# Editing a minibinder against a Campylobacter flagellar protein

Target, a Campylobacter flagellar protein or one domain of it: MSLAWDYEANACSKDGKFSAKFEGYELAMGAPTLGELRLFVNSEHYLNLKNELLNHAKTLSNLDQNLVKDGSTHQILLSDRATACFLFSEDSKFLAFSEWTADKMQIVKILRLADMSIKTDNKCKRVVEFLSFDDGVLEILDSPIFMPKNYTLDIRTLFEDKI

Starting binder, 84 residues: MTKEEIQALLVIESIIWSYNLDQGPPQGVDKEEAREFLKNYSTEEKKELLKIFKFALENIDFDLREEVEDWVEVLEEVLKEEEQ

Computed backbone of the complex, before any changes:
């Protein structure tokens, strides 16, 4: 059995309505991570979200089926191939995260917390680090230790239907 | 250890673990799989990898030497083909 290093990472949104937890492993110190990323939703906000999604004729079966109740919290599995790199936006409306592709690259995904919709940035990267997520702009560092490249992603254009 | 030596080992670890994602401990380099992996790297990036890997082989005692030697061979082959 591999003696991979267990690795966990946690963060909360600034408004306190959500938190996220990565649980997985690091194959060596400083190596890339692989694991599960879960979103935790306060029970009061879960009920409001469920009602809002039902009003828009969206399915909520995964929310109900994936519930693990611990008093006032519910959890949702966002990815089973995530990295430990994720970041809530400063306004608590979005969660940026990354996951591995079949080609052994990383791809950036953005969760909009109001309706749980996910959009994917189409440009694959090698090893992602998020630097900031402020004012609708996600700053991304690709490949921090090897020929690093900086990118920005304007989340508003990613989610915006063209007027 | 110098900063250059530390960086070289970190780069090697990053490449090898990404290549072996989900496969447990590194078990060697399949040349066709390694070529497919390297398609995500530019010519300039492959040249820098080769430089770093050769530097590590010449200057550092580390556990992954045989695998890095295989990576050097693949990188040299791919880069030679790209010059044509």
């Amino acid at each position: 059995m591999s003696l991979a290093w267990d690795y966990e990472a946690n963060a909360c949104s600034k408004d306190g309505k959500f938190s996220a937890k990565f649980e997985g492993y690091e194959l060596a110190m400083g190596a890339p991570t692989l694991g599960e990323l879960r979103l935790f939703v306060n029970s009061e906000h879960y009920l409001n979200l469920k009602n809002e999604l039902l009003n828009h004729a969206k399915t909520l079966s995964n929310l109900d089926q994936n519930l693990v109740k611990d008093g006032s919290t519910h959890q949702i599995l966002l990815s089973d191939r995530a990295t430990a790199c994720f970041l809530f936006s400063e306004d608590s409306k979005f969660l940026a995260f990354s996951e591995w592709t079949a080609d052994k690259m990383q791809i950036v995904k953005i969760l909009r917390l109001a309706d749980m919709s996910i959009k994917t940035d189409n440009k694959c990267k090698r090893v992602v680090e998020f630097l900031s997520f402020d004012d609708g702009v996600l700053e991304i560092l690709d490949s921090p230790i090897f020929m690093p490249k900086n990118y920005t992603l304007d989340i508003r254009t990613l989610f915006e239907d063209k007027i | 250890m110098t900063k250059e030596e530390i960086q070289a080992l970190l780069v090697i670890e990053s490449i090898i673990w990404s290549y072996n994602l989900d496969q447990g401990p590194p078990q060697g380099v399949d040349k066709e799989e390694a070529r497919e992996f390297l398609k995500n790297y530019s010519t300039e990036e492959k040249k820098e990898l080769l430089k770093i890997f050769k530097f590590a082989l010449e200057n550092i005692d580390f556990d992954l030497r045989e695998e890095v030697e295989d990576w050097v061979e693949v990188l040299e082959e791919v880069l030679k083909e790209e010059e044509q």

The site on the target was mostly loops, including Leu27 to Leu34, Arg81, Arg126, Val127 and Pro144 to Met147, with Trp100, Lys104 and Met105 contributed by strands. The binder met it mainly with its first and third helices.

All structures and binding outcomes here were predicted by computer, and none was measured in an assay. Each trial was compared with the parent sequence, meaning the best design up to that point.

## Trial 1: Glu13 to Asn, Ser14 to Arg

Changing Glu13 to Asn and Ser14 to Arg in the first helix improved predicted binding. Both old residues had only grazed the target. Asn13 hydrogen-bonded to the backbone of target Met29, while Arg14 bonded to that of Gly30 and lay against Pro32, Val127 and Ile145. Binder Leu10 also gained contact with target Met29. Exposed loop backbone offers partners for polar side chains, which may explain the gain. Both edits were carried forward.

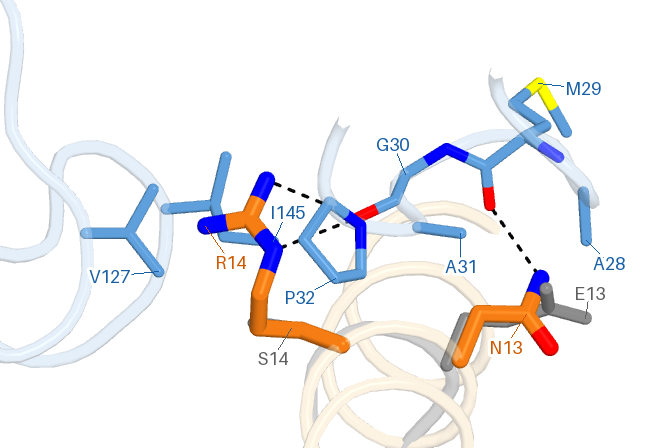
Ser14 to Arg and Glu13 to Asn, with old side chains gray, new ones orange and target residues, including Met29, Gly30 and Ile145, blue. The close-ups each come from a single predicted structure, whose polar contacts are dashed; the text follows the consensus of the predictions, so the two can differ.

## Trial 2: Arg14 to Trp, Ser18 to Tyr

Arg14 to Trp with Ser18 to Tyr came out behind in the prediction. Trp14 touched target Arg126, Val127, Ile145 and Phe146 but gave up the hydrogen bond to Gly30. Tyr18, further along the first helix, rested on target Pro32, Trp100 and Val127, where serine had made little contact. The added aromatic surface apparently did not pay for the lost bond or the extra bulk, and neither edit was kept.

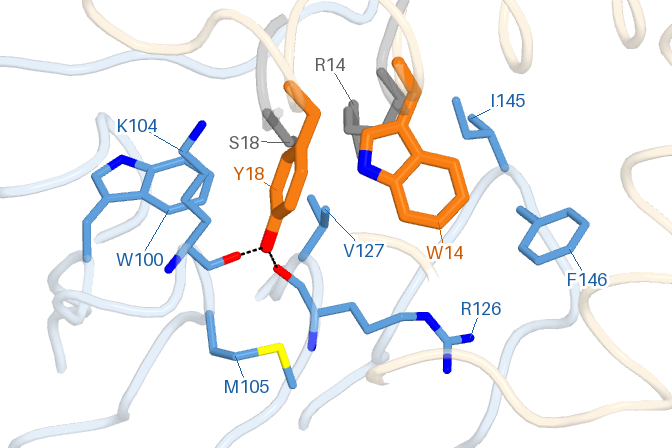
Arg14 to Trp and Ser18 to Tyr, with target Trp100, Val127, Ile145 and Phe146.

## Trial 3: Leu10 to Lys, Trp17 to Tyr

The calculation favored Leu10 to Lys together with Trp17 to Tyr, both in the first helix. Lys10 kept leucine's contact with target Met29 and extended to Gly30. Tyr17 covered the same target residues as tryptophan: Leu27, Ala28, Ala31 and Pro32. Binder Ile6 and Asn13 also settled against target Met29 and Ala28, respectively, suggesting a closer fit between helix and loop. Both edits joined the parent sequence.

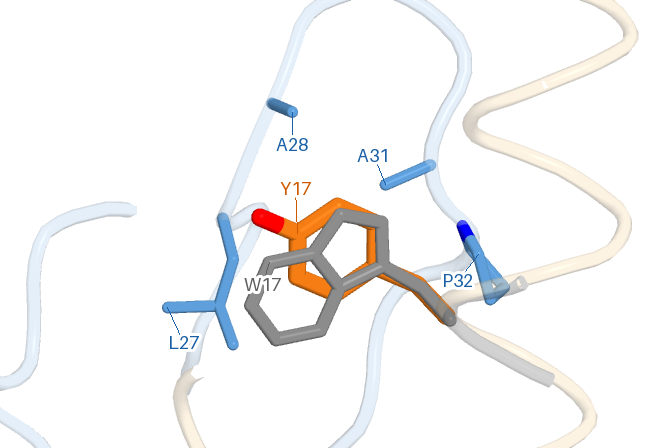
Trp17 to Tyr beside target Leu27, Ala28, Ala31 and Pro32.

## Trial 4: Arg14 to Asp, Glu45 to Lys

Arg14 to Asp and Glu45 to Lys, a pair of charge reversals, reduced predicted binding. Asp14 traded arginine's contacts for a salt bridge with target Arg126. In the third helix, Glu45 had paired with target Arg126 and Lys149, whereas Lys45 bonded to the Ser143 backbone and touched Pro144 and Met147. Binder Tyr41 shifted from target Arg126 and Phe146 to Pro144. The new interactions seemingly did not replace the old, and the pair was dropped.

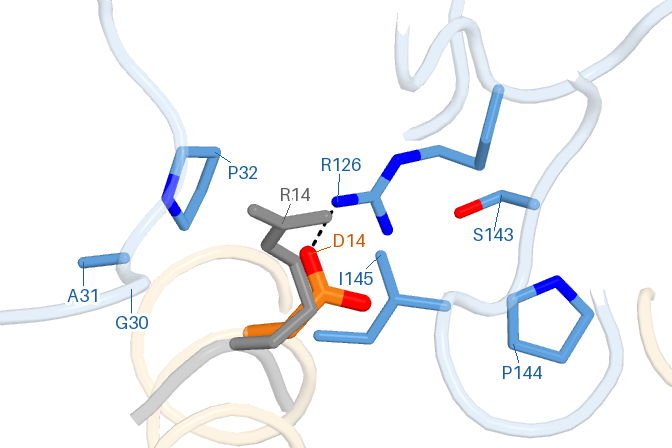
Arg14 to Asp, shown with target Gly30, Pro32, Arg126 and Ile145.

## Trial 5: Lys10 to Ile, Glu45 to Thr

With Lys10 to Ile and Glu45 to Thr, the binder was predicted to bind far more weakly. The variant could not be placed reliably on the target, so its contacts were unknown. Threonine lacks the charge that had paired Glu45 with target Arg126 and Lys149, and isoleucine lacks lysine's reach along Met29 and Gly30. Either could have mattered, and both were discarded.

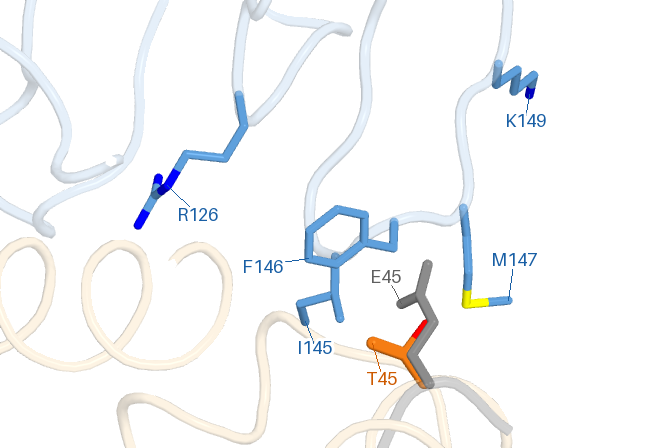
The site of Glu45 to Thr, with target Arg126, Phe146, Met147 and Lys149.

## Trial 6: Val11 to Ile, Ser18 to Thr

Val11 to Ile plus Ser18 to Thr came out ahead in the prediction. Each added one carbon to a side chain on the first helix. Ile11 reached target Ile145 as well as Phe146, and Thr18 sat against target Trp100, which serine had only brushed. Binder Arg14 lost its contact with target Pro32. The additions plausibly filled gaps beside hydrophobic residues, and both were carried forward.

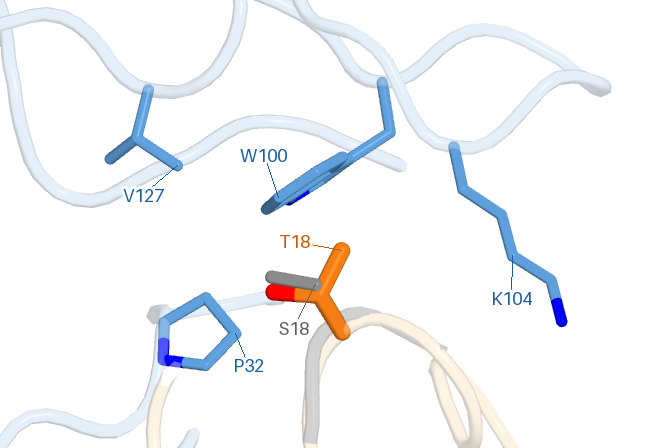
Ser18 to Thr among target Pro32, Trp100, Lys104 and Val127.

## Trial 7: Leu9 to Lys, Glu48 to Ile

Leu9 to Lys and Glu48 to Ile left predicted binding essentially unchanged. Position 9 in the first helix only skimmed target Met29 with either residue. In the third helix, Ile48 leaned on target Phe146 and Met147 as glutamate had, suggesting that charge mattered little there. Binder Ile6, Tyr17 and Phe37 lost contacts without an evident net cost. The parent sequence stayed.

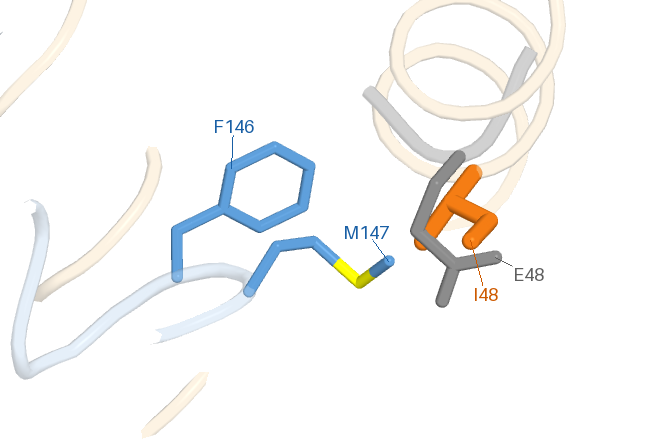
Glu48 to Ile next to target Phe146 and Met147.

## Trial 8: Lys10 to Asp, Arg14 to Lys

Lys10 to Asp with Arg14 to Lys was strongly disfavored by the calculation. Lys14 still bonded to the target's Gly30 backbone, but the short Asp10 lost Met29 and scarcely reached Gly30. Binder Ile6 and Asn13 lost packing against that loop, and binder Gln7 lost its bond to the target's Ile145 backbone. The start of the first helix seemed to have loosened, and the pair was rejected.

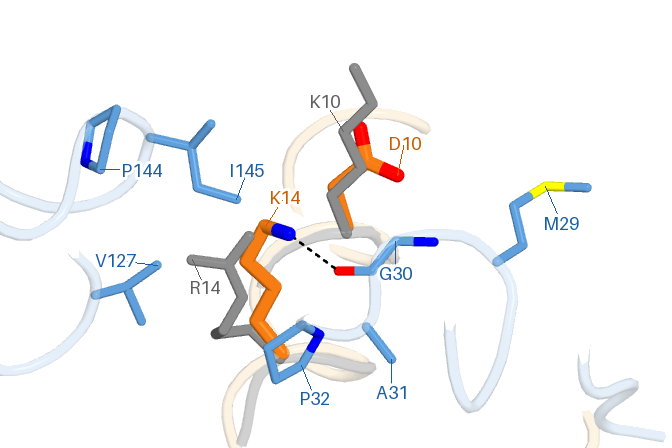
Arg14 to Lys and Lys10 to Asp, with target Met29, Gly30, Pro32 and Ile145.

## Trial 9: Arg14 to Lys, Tyr17 to Trp

Predicted binding fell sharply with Arg14 to Lys and Tyr17 to Trp. Lys14 stayed against target Val127 and Ile145 but lacked the bond to Gly30, while Trp17 matched tyrosine's contacts. Binder Asn13 gained packing on target Met29, and binder Asp22 left target Leu34. The missing bond may have contributed, but these modest shifts did not explain so large a drop. Neither edit was retained.

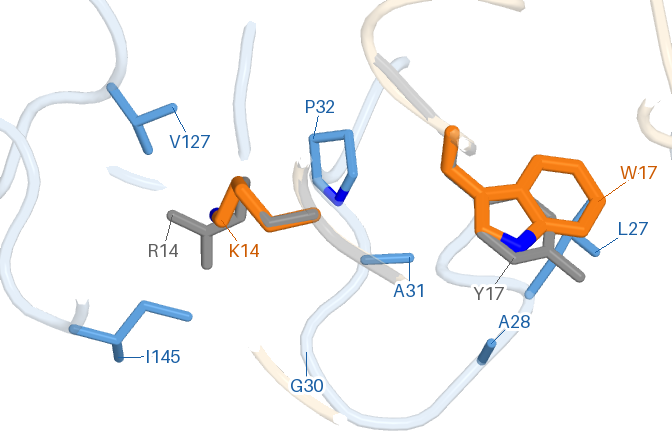
Arg14 to Lys and Tyr17 to Trp, with target Leu27, Gly30, Pro32 and Val127.

## Trial 10: Lys10 to Asp, Ile11 to Val

Lys10 to Asp combined with Ile11 to Val was computed to be highly unfavorable. Asp10 came away from target Met29 and Gly30, and Val11 kept Phe146 but lost Ile145. Binder Ile6, Gln7 and Asn13 lost the same contacts as in trial 8. Asp10 was common to both trials, making it the likelier cause, perhaps because a short acid cannot lie along methionine as lysine's carbon chain can. The edits were set aside.

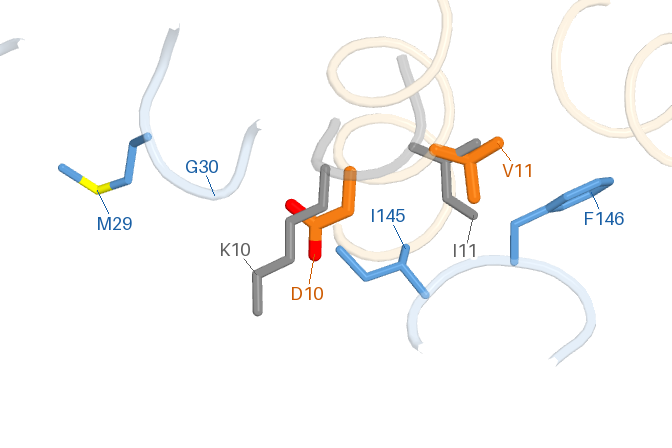
Ile11 to Val and Lys10 to Asp, with target Met29, Gly30, Ile145 and Phe146.

## Trial 11: Ile11 to Val, Arg14 to Leu

Ile11 to Val and Arg14 to Leu came out about level with the parent sequence in the prediction. Val11 again lost target Ile145. Leu14 made only glancing contacts, with no bond to target Gly30, and binder Tyr17 lost target Pro32. The contacts did not explain this tolerance, but it showed that arginine and its hydrogen bond were not indispensable in the model. The parent sequence was retained.

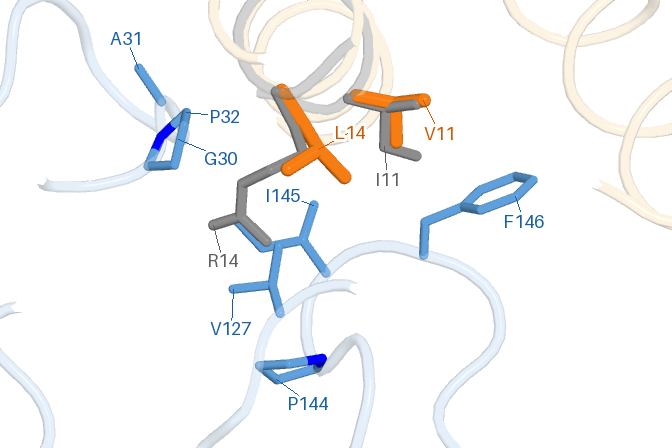
Arg14 to Leu and Ile11 to Val, with target Gly30, Val127, Ile145 and Phe146.

## Trial 12: Lys10 to Asn, Arg14 to Lys

The variant with Lys10 to Asn and Arg14 to Lys was predicted to bind much more weakly. Asn10 hardly reached target Met29 and Gly30, and binder Ile6 lost Met29 too. Lys14 kept the bond to target Gly30 and contact with Val127, but not Ile145. Asparagine is neutral, so aspartate's short length may have mattered earlier, although Lys14 clouded the comparison. Both edits were dropped.

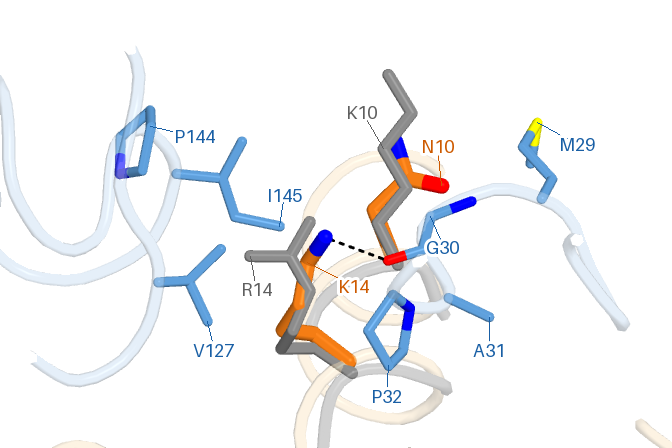
Arg14 to Lys and Lys10 to Asn, with target Met29, Gly30, Val127 and Ile145.

## Trial 13: Arg14 to Lys, Asp22 to Glu

The calculation disfavored Arg14 to Lys paired with Asp22 to Glu. Lys14 lost the bond to target Gly30 and touched its surroundings only lightly. Glu22, in the loop after the first helix, remained on target Leu34 but lost aspartate's salt bridge with Arg81. Either missing polar link could account for the decline, and the parent sequence stood.

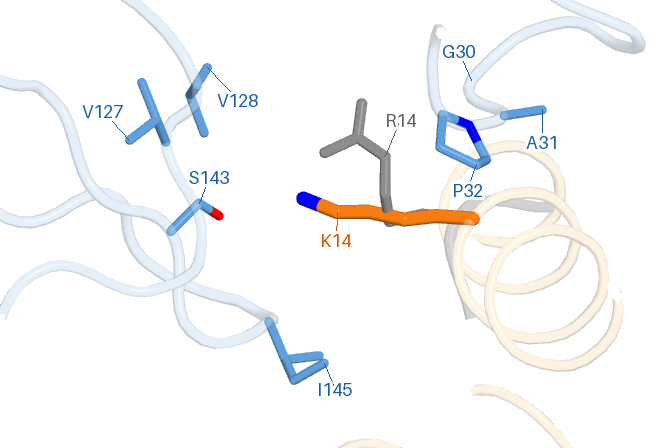
Arg14 to Lys near target Gly30, Pro32, Val127 and Ile145.

## Trial 14: Leu9 to Phe, Glu45 to Arg

Leu9 to Phe with Glu45 to Arg greatly reduced predicted binding. No trustworthy arrangement of the complex emerged. Leu9 had been peripheral, whereas Glu45 had formed a salt bridge with target Arg126. Repulsion between the two arginines was therefore a reasonable suspect, though an effect of Phe9 could not be excluded. Neither was adopted.

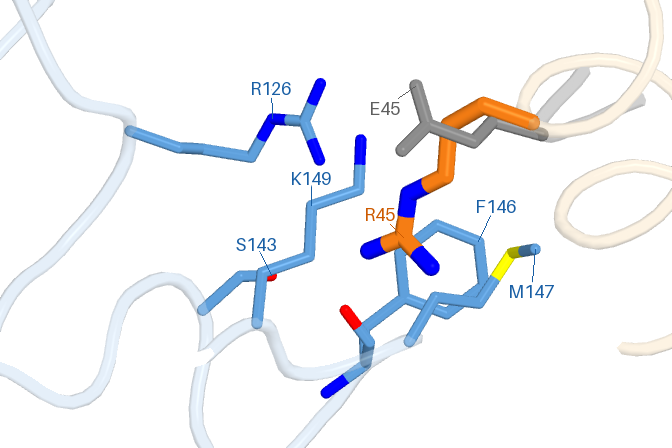
Glu45 to Arg, laid onto the earlier design's pose, with target Arg126, Phe146, Met147 and Lys149.

## Trial 15: Thr18 to Glu, Glu45 to Gln

Thr18 to Glu and Glu45 to Gln finished far behind in the prediction. Gln45 preserved packing on target Phe146 and Met147 but, being neutral, lost the salt bridge to Arg126. Glu18 put a charge against the largely nonpolar target Pro32 and Trp100. Binder Arg14 also lost its bond to target Gly30, and binder Asp22 lost target Leu34. Both edits could have been costly, and both were rejected.

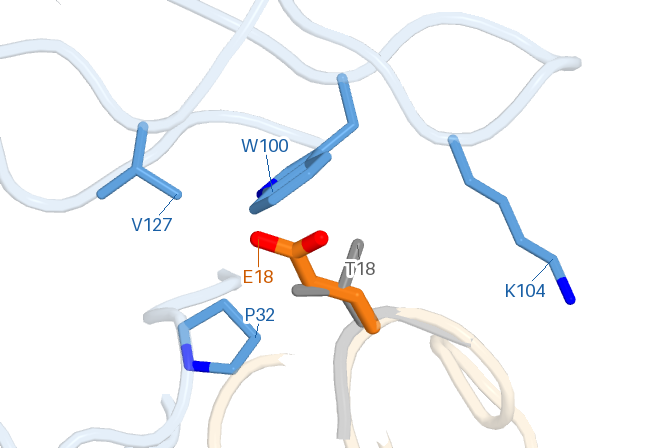
Thr18 to Glu, with target Pro32, Trp100, Lys104 and Val127.

## Trial 16: Arg14 to Lys, Leu21 to His

Arg14 to Lys alongside Leu21 to His was computed to be very unfavorable. Lys14 kept the bond to target Gly30. The more polar His21, in the loop after the first helix, stayed on target Trp100 but exchanged Leu34 for Lys104. Binder Thr18, Tyr19 and Phe37 gained contacts, while Ile6, Lys10 and Tyr17 lost some along the target's Met29 loop. That loop may have been the more valuable surface. The pair was not kept.

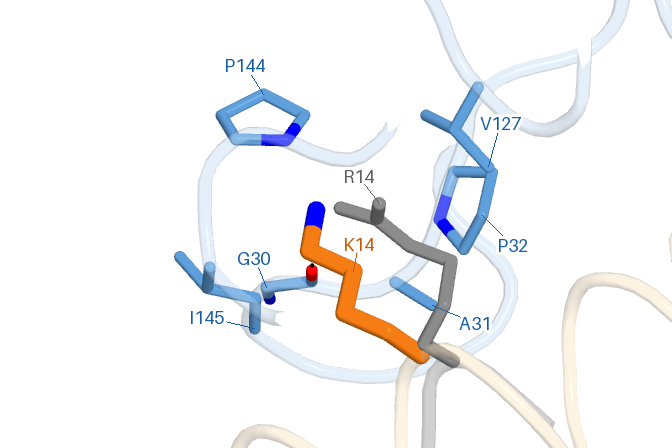
Arg14 to Lys, with target Gly30, Pro32, Val127 and Ile145.

## Trial 17: Tyr19 to Asn, Asp22 to Glu

Predicted binding was about the same after Tyr19 to Asn and Asp22 to Glu. Position 19, at the end of the first helix, bonded to target Lys104 through its backbone, which asparagine could do too. Glu22 lost target Leu34 but this time held the salt bridge to Arg81, and binder Glu33 gained one with target Lys104. This tolerance hinted that Lys14 had been the larger problem in trial 13. The parent sequence remained.

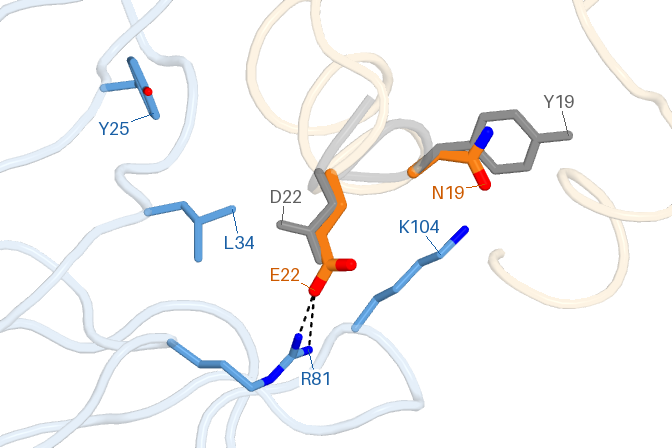
Asp22 to Glu and Tyr19 to Asn, with target Tyr25, Leu34, Arg81 and Lys104.

## The final design

The best design came from trial 6 and carried Lys10, Ile11, Asn13, Arg14, Tyr17 and Thr18. It was predicted to bind far more tightly than the starting binder, with a confidently modelled interface.

Final sequence: MTKEEIQALKIINRIIYTYNLDQGPPQGVDKEEAREFLKNYSTEEKKELLKIFKFALENIDFDLREEVEDWVEVLEEVLKEEEQ

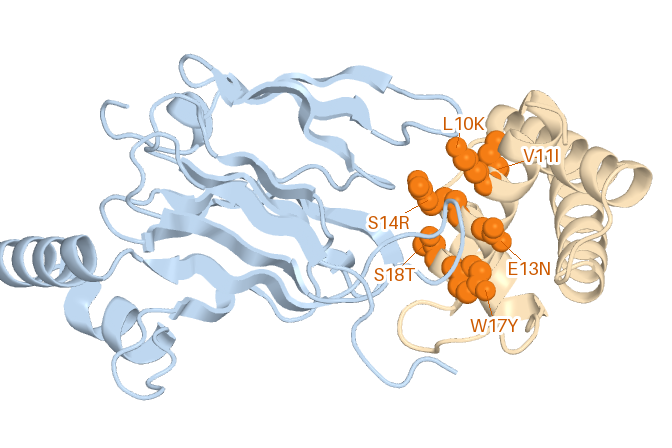
The whole final complex, with the target pale blue, the binder pale orange and side chains that differ from the start as orange spheres.

## What this target wants from a binder

Since edits came in pairs, single-position preferences are inferences. The predictions favored a first helix fitted closely to the target's Leu27 to Pro32 loop, with a long Lys at binder position 10, Asn13 and Arg14 bonding to the loop backbone, and Tyr17 lying across it. They also favored modest packing groups: Ile11 against target Ile145 and Phe146, and Thr18 and Leu21 against target Trp100.

Binder Tyr41, Glu45, Glu48, Leu49 and Ile52 surrounded target Phe146. The predictions favored keeping an acid at position 45 opposite target Arg126, as every variant without it fell behind. Position 48 tolerated Ile, position 19 Asn, and position 22 either acid facing target Arg81.

The calculations argued against Asp, Asn or Ile at binder position 10, Tyr or Glu at 18, and His at 21. At position 14, Leu was tolerated, but every variant with Trp, Asp or Lys was disfavored, so positive charge alone did not appear to replace arginine.